Scientist: The target is 3'-phosphatase, 5'-polynucleotide kinase: MSAENSGGLVNYYLVEVKHPQREEQPPYQAECEDIIEALELNFDEANIFKEIWRTARARQGTKKEGNTVLRAAQKIAHYASRILKRAQRNA

The starting nanobody, numbered sequentially, is: QLQLVESGGGLVQAGGSMRLSCAASGFGGIPSSGWHRQAPGKQRELVAKIFFEDPLYDDSVKGRFTISRDNTKNTVYLQMNSLKVEDTAVYYCAAWGYTDEGSSRYWGQGTQVTVSS

Structure prediction before any mutation:
């Protein structure tokens, strides 16, 4: 299926939730940014979440050109370090 | 204190080009920014946005409009080419931005784009 080019929608920021935990909820498409906004993630958290999302979608076969597992891991470590340092300052 | 300021709108002939700018100030970070538009009598609709480094476009503008961001100026641009009369609308800059108090969606005041036949 090659539906990745419509409307500037980028398939690696979408995932189908095939088996929602709520019985009355039918399968649905989840957008990475919608969840970031709904959870009100801060900037560091949003970066980590986005890298995990994109890496997972790449394993499922929906990959952004130019991304590597190493680069994604480096970004996650960077932002996790920022979170840790902030927590240490406030402790 | 937090501001999104649009510029670049105006009158242009069909087939012409125009570039909108949106300067952001006062934010601690902006994971998503871009442009919406609202034509008279219509609902506001997404035109284009950048989510981190990745652009997303509405189908009606794909191939004609290009969104870009200059992180050193904290400014997002919309280059509009091959303009059509139906592109006439008020264009609003929008961003999901962070402050010490949390995150939210913020809007600019809007800039009119009028495409004449």
């Amino acid at each position: 299926m090659s539906a990745e080019n419509s409307g500037g929608l980028v398939n690696y920021y979408l995932v189908e939730v095939k088996h929602p935990q709520r019985e009355e909820q039918p399968p649905y498409q989840a957008e990475c940014e919608d969840i970031i906004e709904a959870l009100e993630l801060n900037f560091d958290e949003a970066n980590i979440f986005k890298e995990i999302w994109r890496t997972a979608r790449a394993r499922q076969g929906t990959k952004k050109e130019g991304n590597t597992v190493l680069r994604a891991a480096q970004k996650i470590a960077h932002y996790a370090s920022r979170i840790l340092k902030r927590a240490q300052r406030n402790a | 204190q937090l501001q999104l300021v649009e510029s670049g709108g105006g009158l242009v002939q069909a087939g012409g080009s125009m570039r909108l700018s949106c300067a952001a100030s006062g934010f601690g970070g902006i994971p998503s920014s871009g442009w919406h538009r609202q034509a008279p009598g219509k609902q506001r609709e997404l035109v284009a946005k950048i989510f981190f480094e990745d652009p997303l476009y509405d189908d009606s503008v794909k191939g004609r409009f290009t969104i870009s961001r200059d992180n050193t100026k904290n400014t997002v641009y919309l280059q509009m080419n091959s303009l059509k009369v139906e592109d006439t609308a008020v264009y609003y800059c929008a961003a999901w931005g962070y402050t010490d108090e949390g995150s939210s969606r913020y809007w600019g005041q809007g800039t009119q784009v009028t495409v004449s036949s």

Colleague: The structures and binding effects are all computed, not measured, and may be mistaken.

Scientist: For the binder's K49Y variant, which way does binding move, if at all?

Colleague: Sharply downward, in the prediction. K49 in CDR2 forms a salt bridge with target E33, which a neutral, bulky tyrosine cannot reproduce. The variant has no reliable modelled pose, so blaming the lost charge is an inference. The starting design remains our template, the best so far.

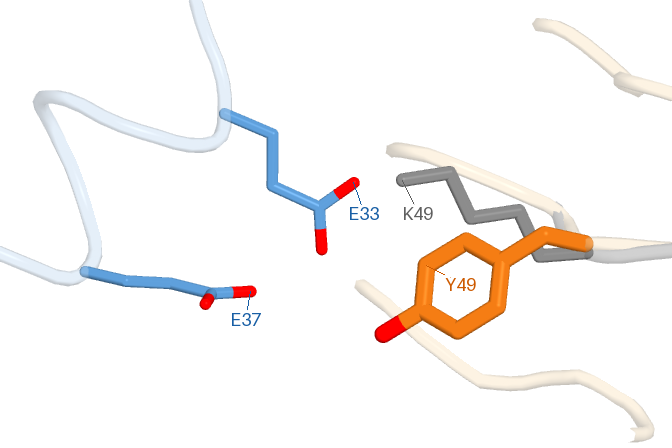
K49Y laid onto the template's pose near target E33 and E37, with the old side chain gray, the new one orange and target residues blue. The close-ups each come from a single predicted structure, whose polar contacts are dashed; some don't hold up in repeat predictions, and the text doesn't count them.

Scientist: If D54Q goes into the binder, is the complex more or less stable?

Colleague: About equally stable, as modelled. D54 in CDR2 hydrogen-bonds to target Y12 and Y13 and forms salt bridges with R54 and K64. Glutamine instead hydrogen-bonds to target N5 and rests against N11 and Y13. The pose shifts, and new hydrogen bonds elsewhere may offset the lost charge pairing. The template keeps D54.

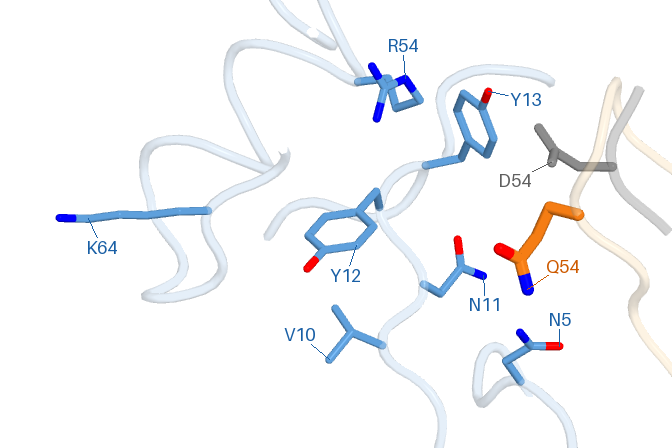
D54Q with target N5, N11, Y12, Y13, R54 and K64.

Scientist: How does F51N+F52Q change binding?

Colleague: It severely erodes predicted binding. In CDR2, F51 nestles among target Y13, C32, E33, I36 and K50, while F52 lies against A46, N47 and K50. With both rings replaced by polar amides, no dependable pose emerges. Lost nonpolar packing is a likely cause, though the mutations cannot be judged separately here. Neither is kept.

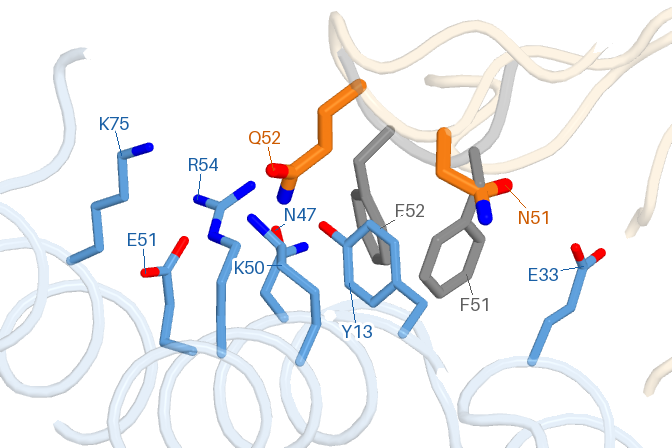
F51N+F52Q laid onto the template's pose, with target Y13, E33, N47 and K50.

Scientist: Tell me whether F51L+W96K binds better or worse than the template.

Colleague: Far worse, by prediction. Leucine removes the ring at binder position 51, and lysine replaces a CDR3 tryptophan that leans on target E37. Lysine might seem a natural partner for that glutamate, but the binder cannot be placed with confidence, so nothing supports such a pairing. Either mutation could be responsible, and both are dropped.

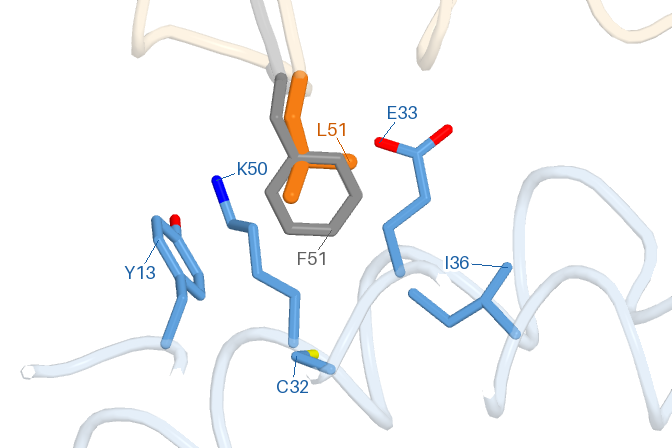
F51L with target Y13, C32, E33, I36 and K50.

Scientist: Would G29H be preferred over the template for engaging the target?

Colleague: Yes, it is predicted to bind better. G29 in CDR1 has no lasting target contact, whereas histidine sets its ring against target F43. Binder W96 also gains packing with target I36 and A46, and binder Y98 a hydrogen bond to the backbone of target N42. Covering more of F43 plausibly helps, and G29H enters the template.

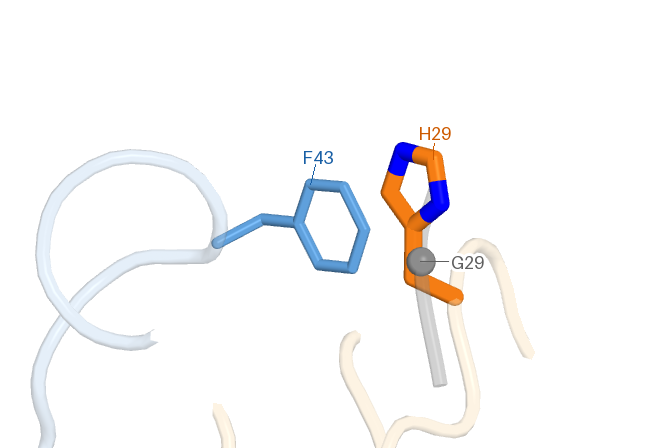
G29H with target F43.

Scientist: What direction does binding take with L56T?

Colleague: Downward; computed binding deteriorates. L56 in CDR2 touches target V10, but the shorter, more polar threonine holds no steady contact. The pose shifts, with binder F51 losing target K50 and binder W96 losing I36 and A46. New CDR3 contacts apparently fail to compensate, suggesting that leucine helps seat the binder. L56 stays.

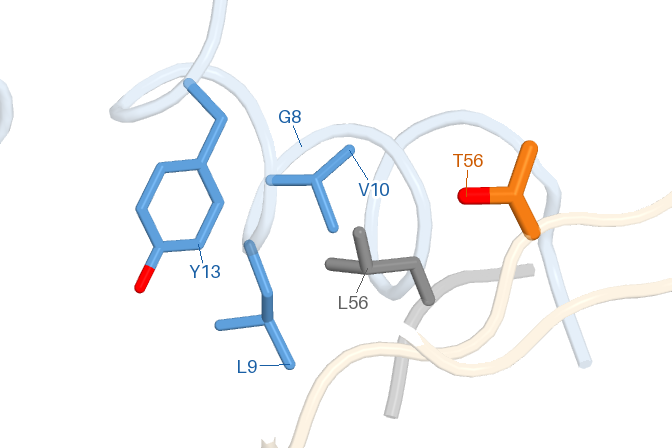
L56T with target G8, L9, V10 and Y13.

Scientist: Would F51M make the complex more or less stable?

Colleague: Much less stable, according to the prediction, and without a trustworthy pose. This variant isolates binder F51, whose ring sits among target Y13, C32, E33, I36 and K50. Methionine is hydrophobic but flexible, so the site seems to need the broad, rigid shape of a ring. The template keeps F51.

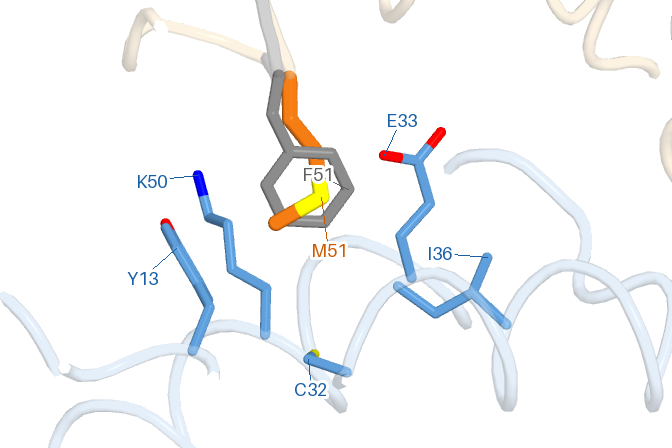
F51M with target Y13, C32, E33, I36 and K50.

Scientist: Briefly, what does K49R+F51V do to binding?

Colleague: It is expected to weaken binding greatly. Arginine retains the charge that pairs with target E33, while valine removes the ring beside target Y13 and I36. The pose is too uncertain to assign new contacts. The other F51 variants suggest valine alone could account for this, leaving arginine's own effect unknown. Neither carries forward.

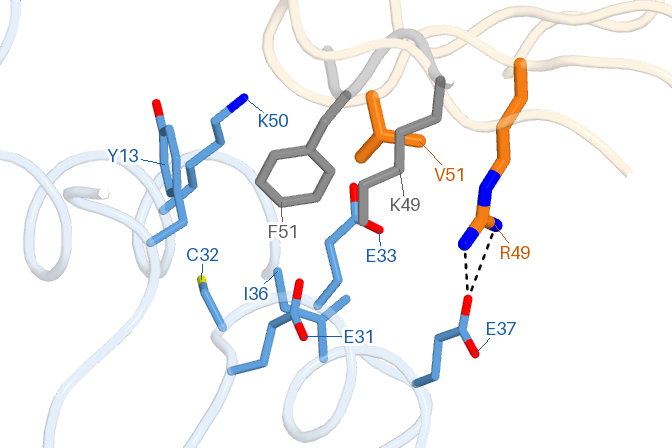
K49R+F51V with target Y13, E31, E33, I36, E37 and K50.

Scientist: Does Y57N leave the binder better or worse off than the template?

Colleague: Worse, in modelled binding. The backbone of Y57 in CDR2 hydrogen-bonds to the backbone of target G8, while asparagine only grazes G7, G8 and L9. Binder W96 also loses its packing with target I36 and A46. Tyrosine may help position its own backbone for that bond, and it stays.

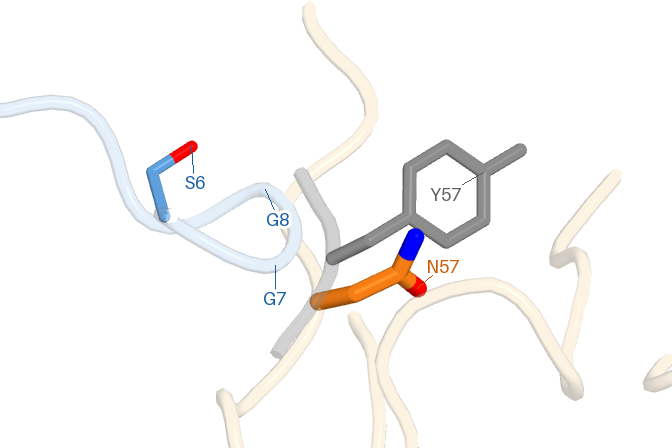
Y57N with target S6, G7 and G8.

Scientist: Is H29N preferable to the template?

Colleague: No; neither is predicted to bind better. Asparagine lies against target F43 as histidine does, although binder W96 loses touch with target A46. Position 29 therefore seems to benefit from a side chain that reaches F43, without needing a ring. H29 remains.

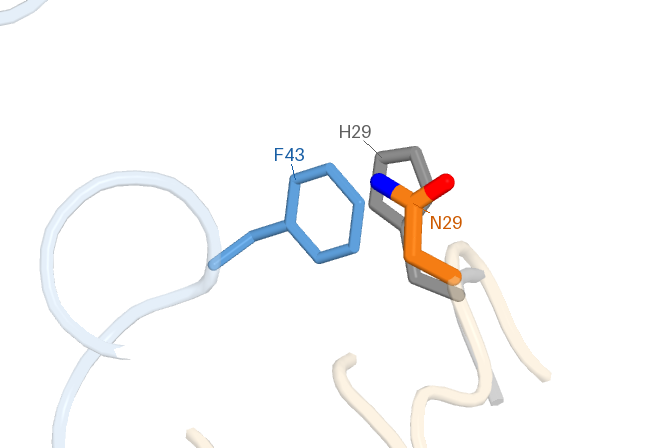
H29N with target F43.

Scientist: For P31L+W96L, what is the direction of any change?

Colleague: Upward, with a large predicted improvement. L31 in CDR1 keeps proline's contact with target F43. L96 in CDR3 packs against target E33, I36 and E37, where tryptophan meets I36, E37 and A46. Binder S103 gains hydrogen bonds to the target backbone at E40 and L41, while binder Y98 lets go of L41 and binder D54 loses its salt bridge with K64. The leucines may let CDR3 settle against this target loop, but neither can take sole credit. Both join the template.

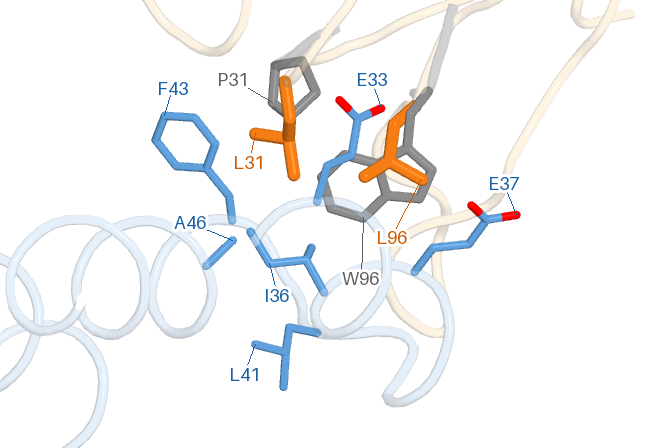
P31L+W96L with target E33, I36, E37, L41, F43 and A46.

Scientist: With Y98N in the binder, is the complex more or less stable?

Colleague: Its computed stability is about the same. Y98 in CDR3 rests on target N42 and F43. Asparagine preserves those contacts and adds hydrogen bonds to the backbone of target L41 and F43. These bring no clear gain, perhaps because polar groups must give up water to form them. The template is unchanged.

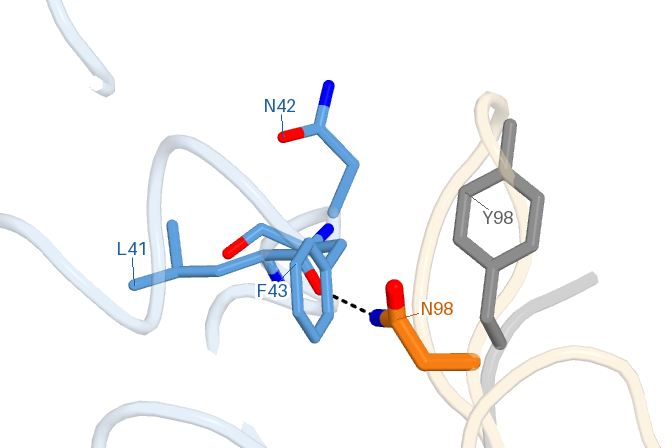
Y98N with target L41, N42 and F43.

Scientist: How does R105L affect binding, in short?

Colleague: It cuts predicted binding sharply. R105 in CDR3 forms salt bridges with target E33 and E37 and also packs against E37. Leucine retains only the packing, and contacts gained by binder D54 and L56 do not make up the difference. This acidic helix face appears to need a positive partner, and R105 stays.

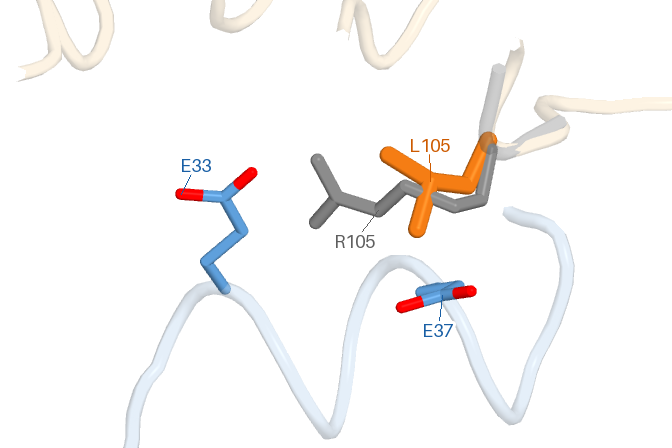
R105L with target E33 and E37.

Scientist: Tell me whether Y98A binds better or worse than the template.

Colleague: Better, as predicted. Alanine gives up tyrosine's contact with target N42 but still touches F43. Binder T99 and D100 now hydrogen-bond through their backbones to target F43 and N42, respectively, and binder L31 reaches target A46. A very small side chain may let the loops fit together in a way that tyrosine and asparagine do not. Y98A goes into the template.

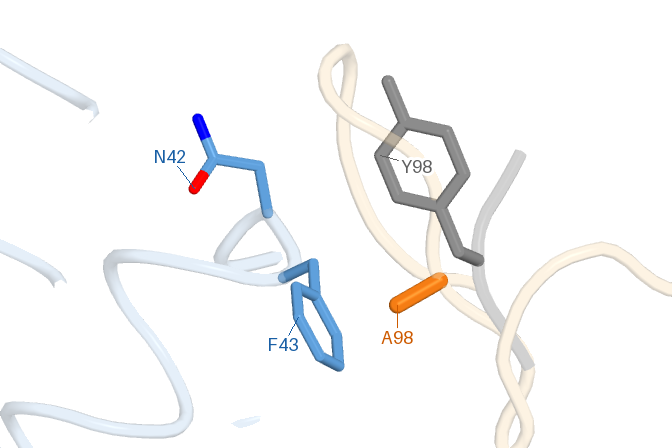
Y98A with target N42 and F43.

Scientist: Would D54V be favored over the template?

Colleague: No; expected binding is about equal. In this template, binder D54 both packs against and hydrogen-bonds to target Y13. Valine keeps only the packing, and binder L56 loses its contact with Y13. Together with D54Q, this suggests the negative charge is dispensable here, though the template retains D54.

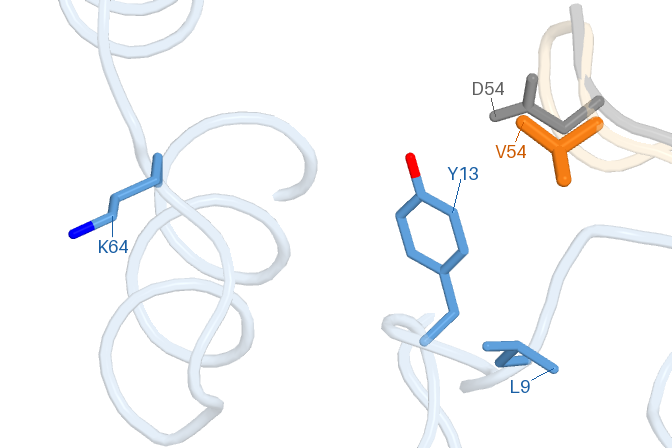
D54V with target L9, Y13 and K64.

Scientist: Which way, if any, does D100S move binding?

Colleague: Neither way, in the prediction. D100 in CDR3 forms salt bridges with target R82 and R86 but also sits near the like charge of target D44. Serine removes both attraction and repulsion, which may roughly cancel, and preserves the backbone hydrogen bond to target N42. D100 stays.

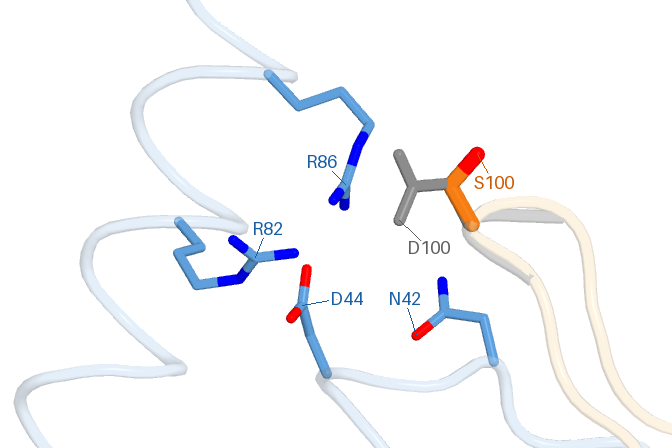
D100S with target N42, D44, R82 and R86.

Scientist: Which design ranks best overall?

Colleague: The one carrying G29H+P31L+W96L+Y98A, which has a confidently modelled interface and is predicted to bind far better than the start: QLQLVESGGGLVQAGGSMRLSCAASGFGHILSSGWHRQAPGKQRELVAKIFFEDPLYDDSVKGRFTISRDNTKNTVYLQMNSLKVEDTAVYYCAALGATDEGSSRYWGQGTQVTVSS

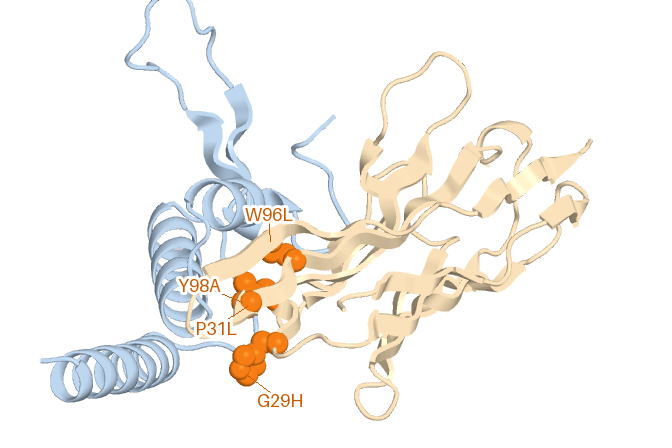
The final complex, with the target pale blue, the binder pale orange and the side chains of G29H+P31L+W96L+Y98A as orange spheres.

Scientist: What does this target want from a binder?

Colleague: The predictions favor an aromatic anchor with positive charges nearby. Binder F51 fills the site around target Y13 and I36, with F52 alongside, although F52 is never changed alone. Binder K49 pairs with target E31 and E33, and binder R105 with E33 and E37. Binder L56 supplies nonpolar contact with target V10, and tyrosine is preferred to asparagine at position 57.

Around target F43, they favor histidine or asparagine at binder position 29 and a small alanine at 98. Leucines at 31 and 96 are favored as a pair, with the CDR3 backbone hydrogen-bonding along the target loop from E40 to F43. Binder positions 54 and 100 tolerate the neutral replacements tried, so a modelled salt bridge does not always mark an essential residue.

The predictions argue against removing the ring at binder position 51, neutralizing 49 or 105, or putting short polar side chains at 56 or 57.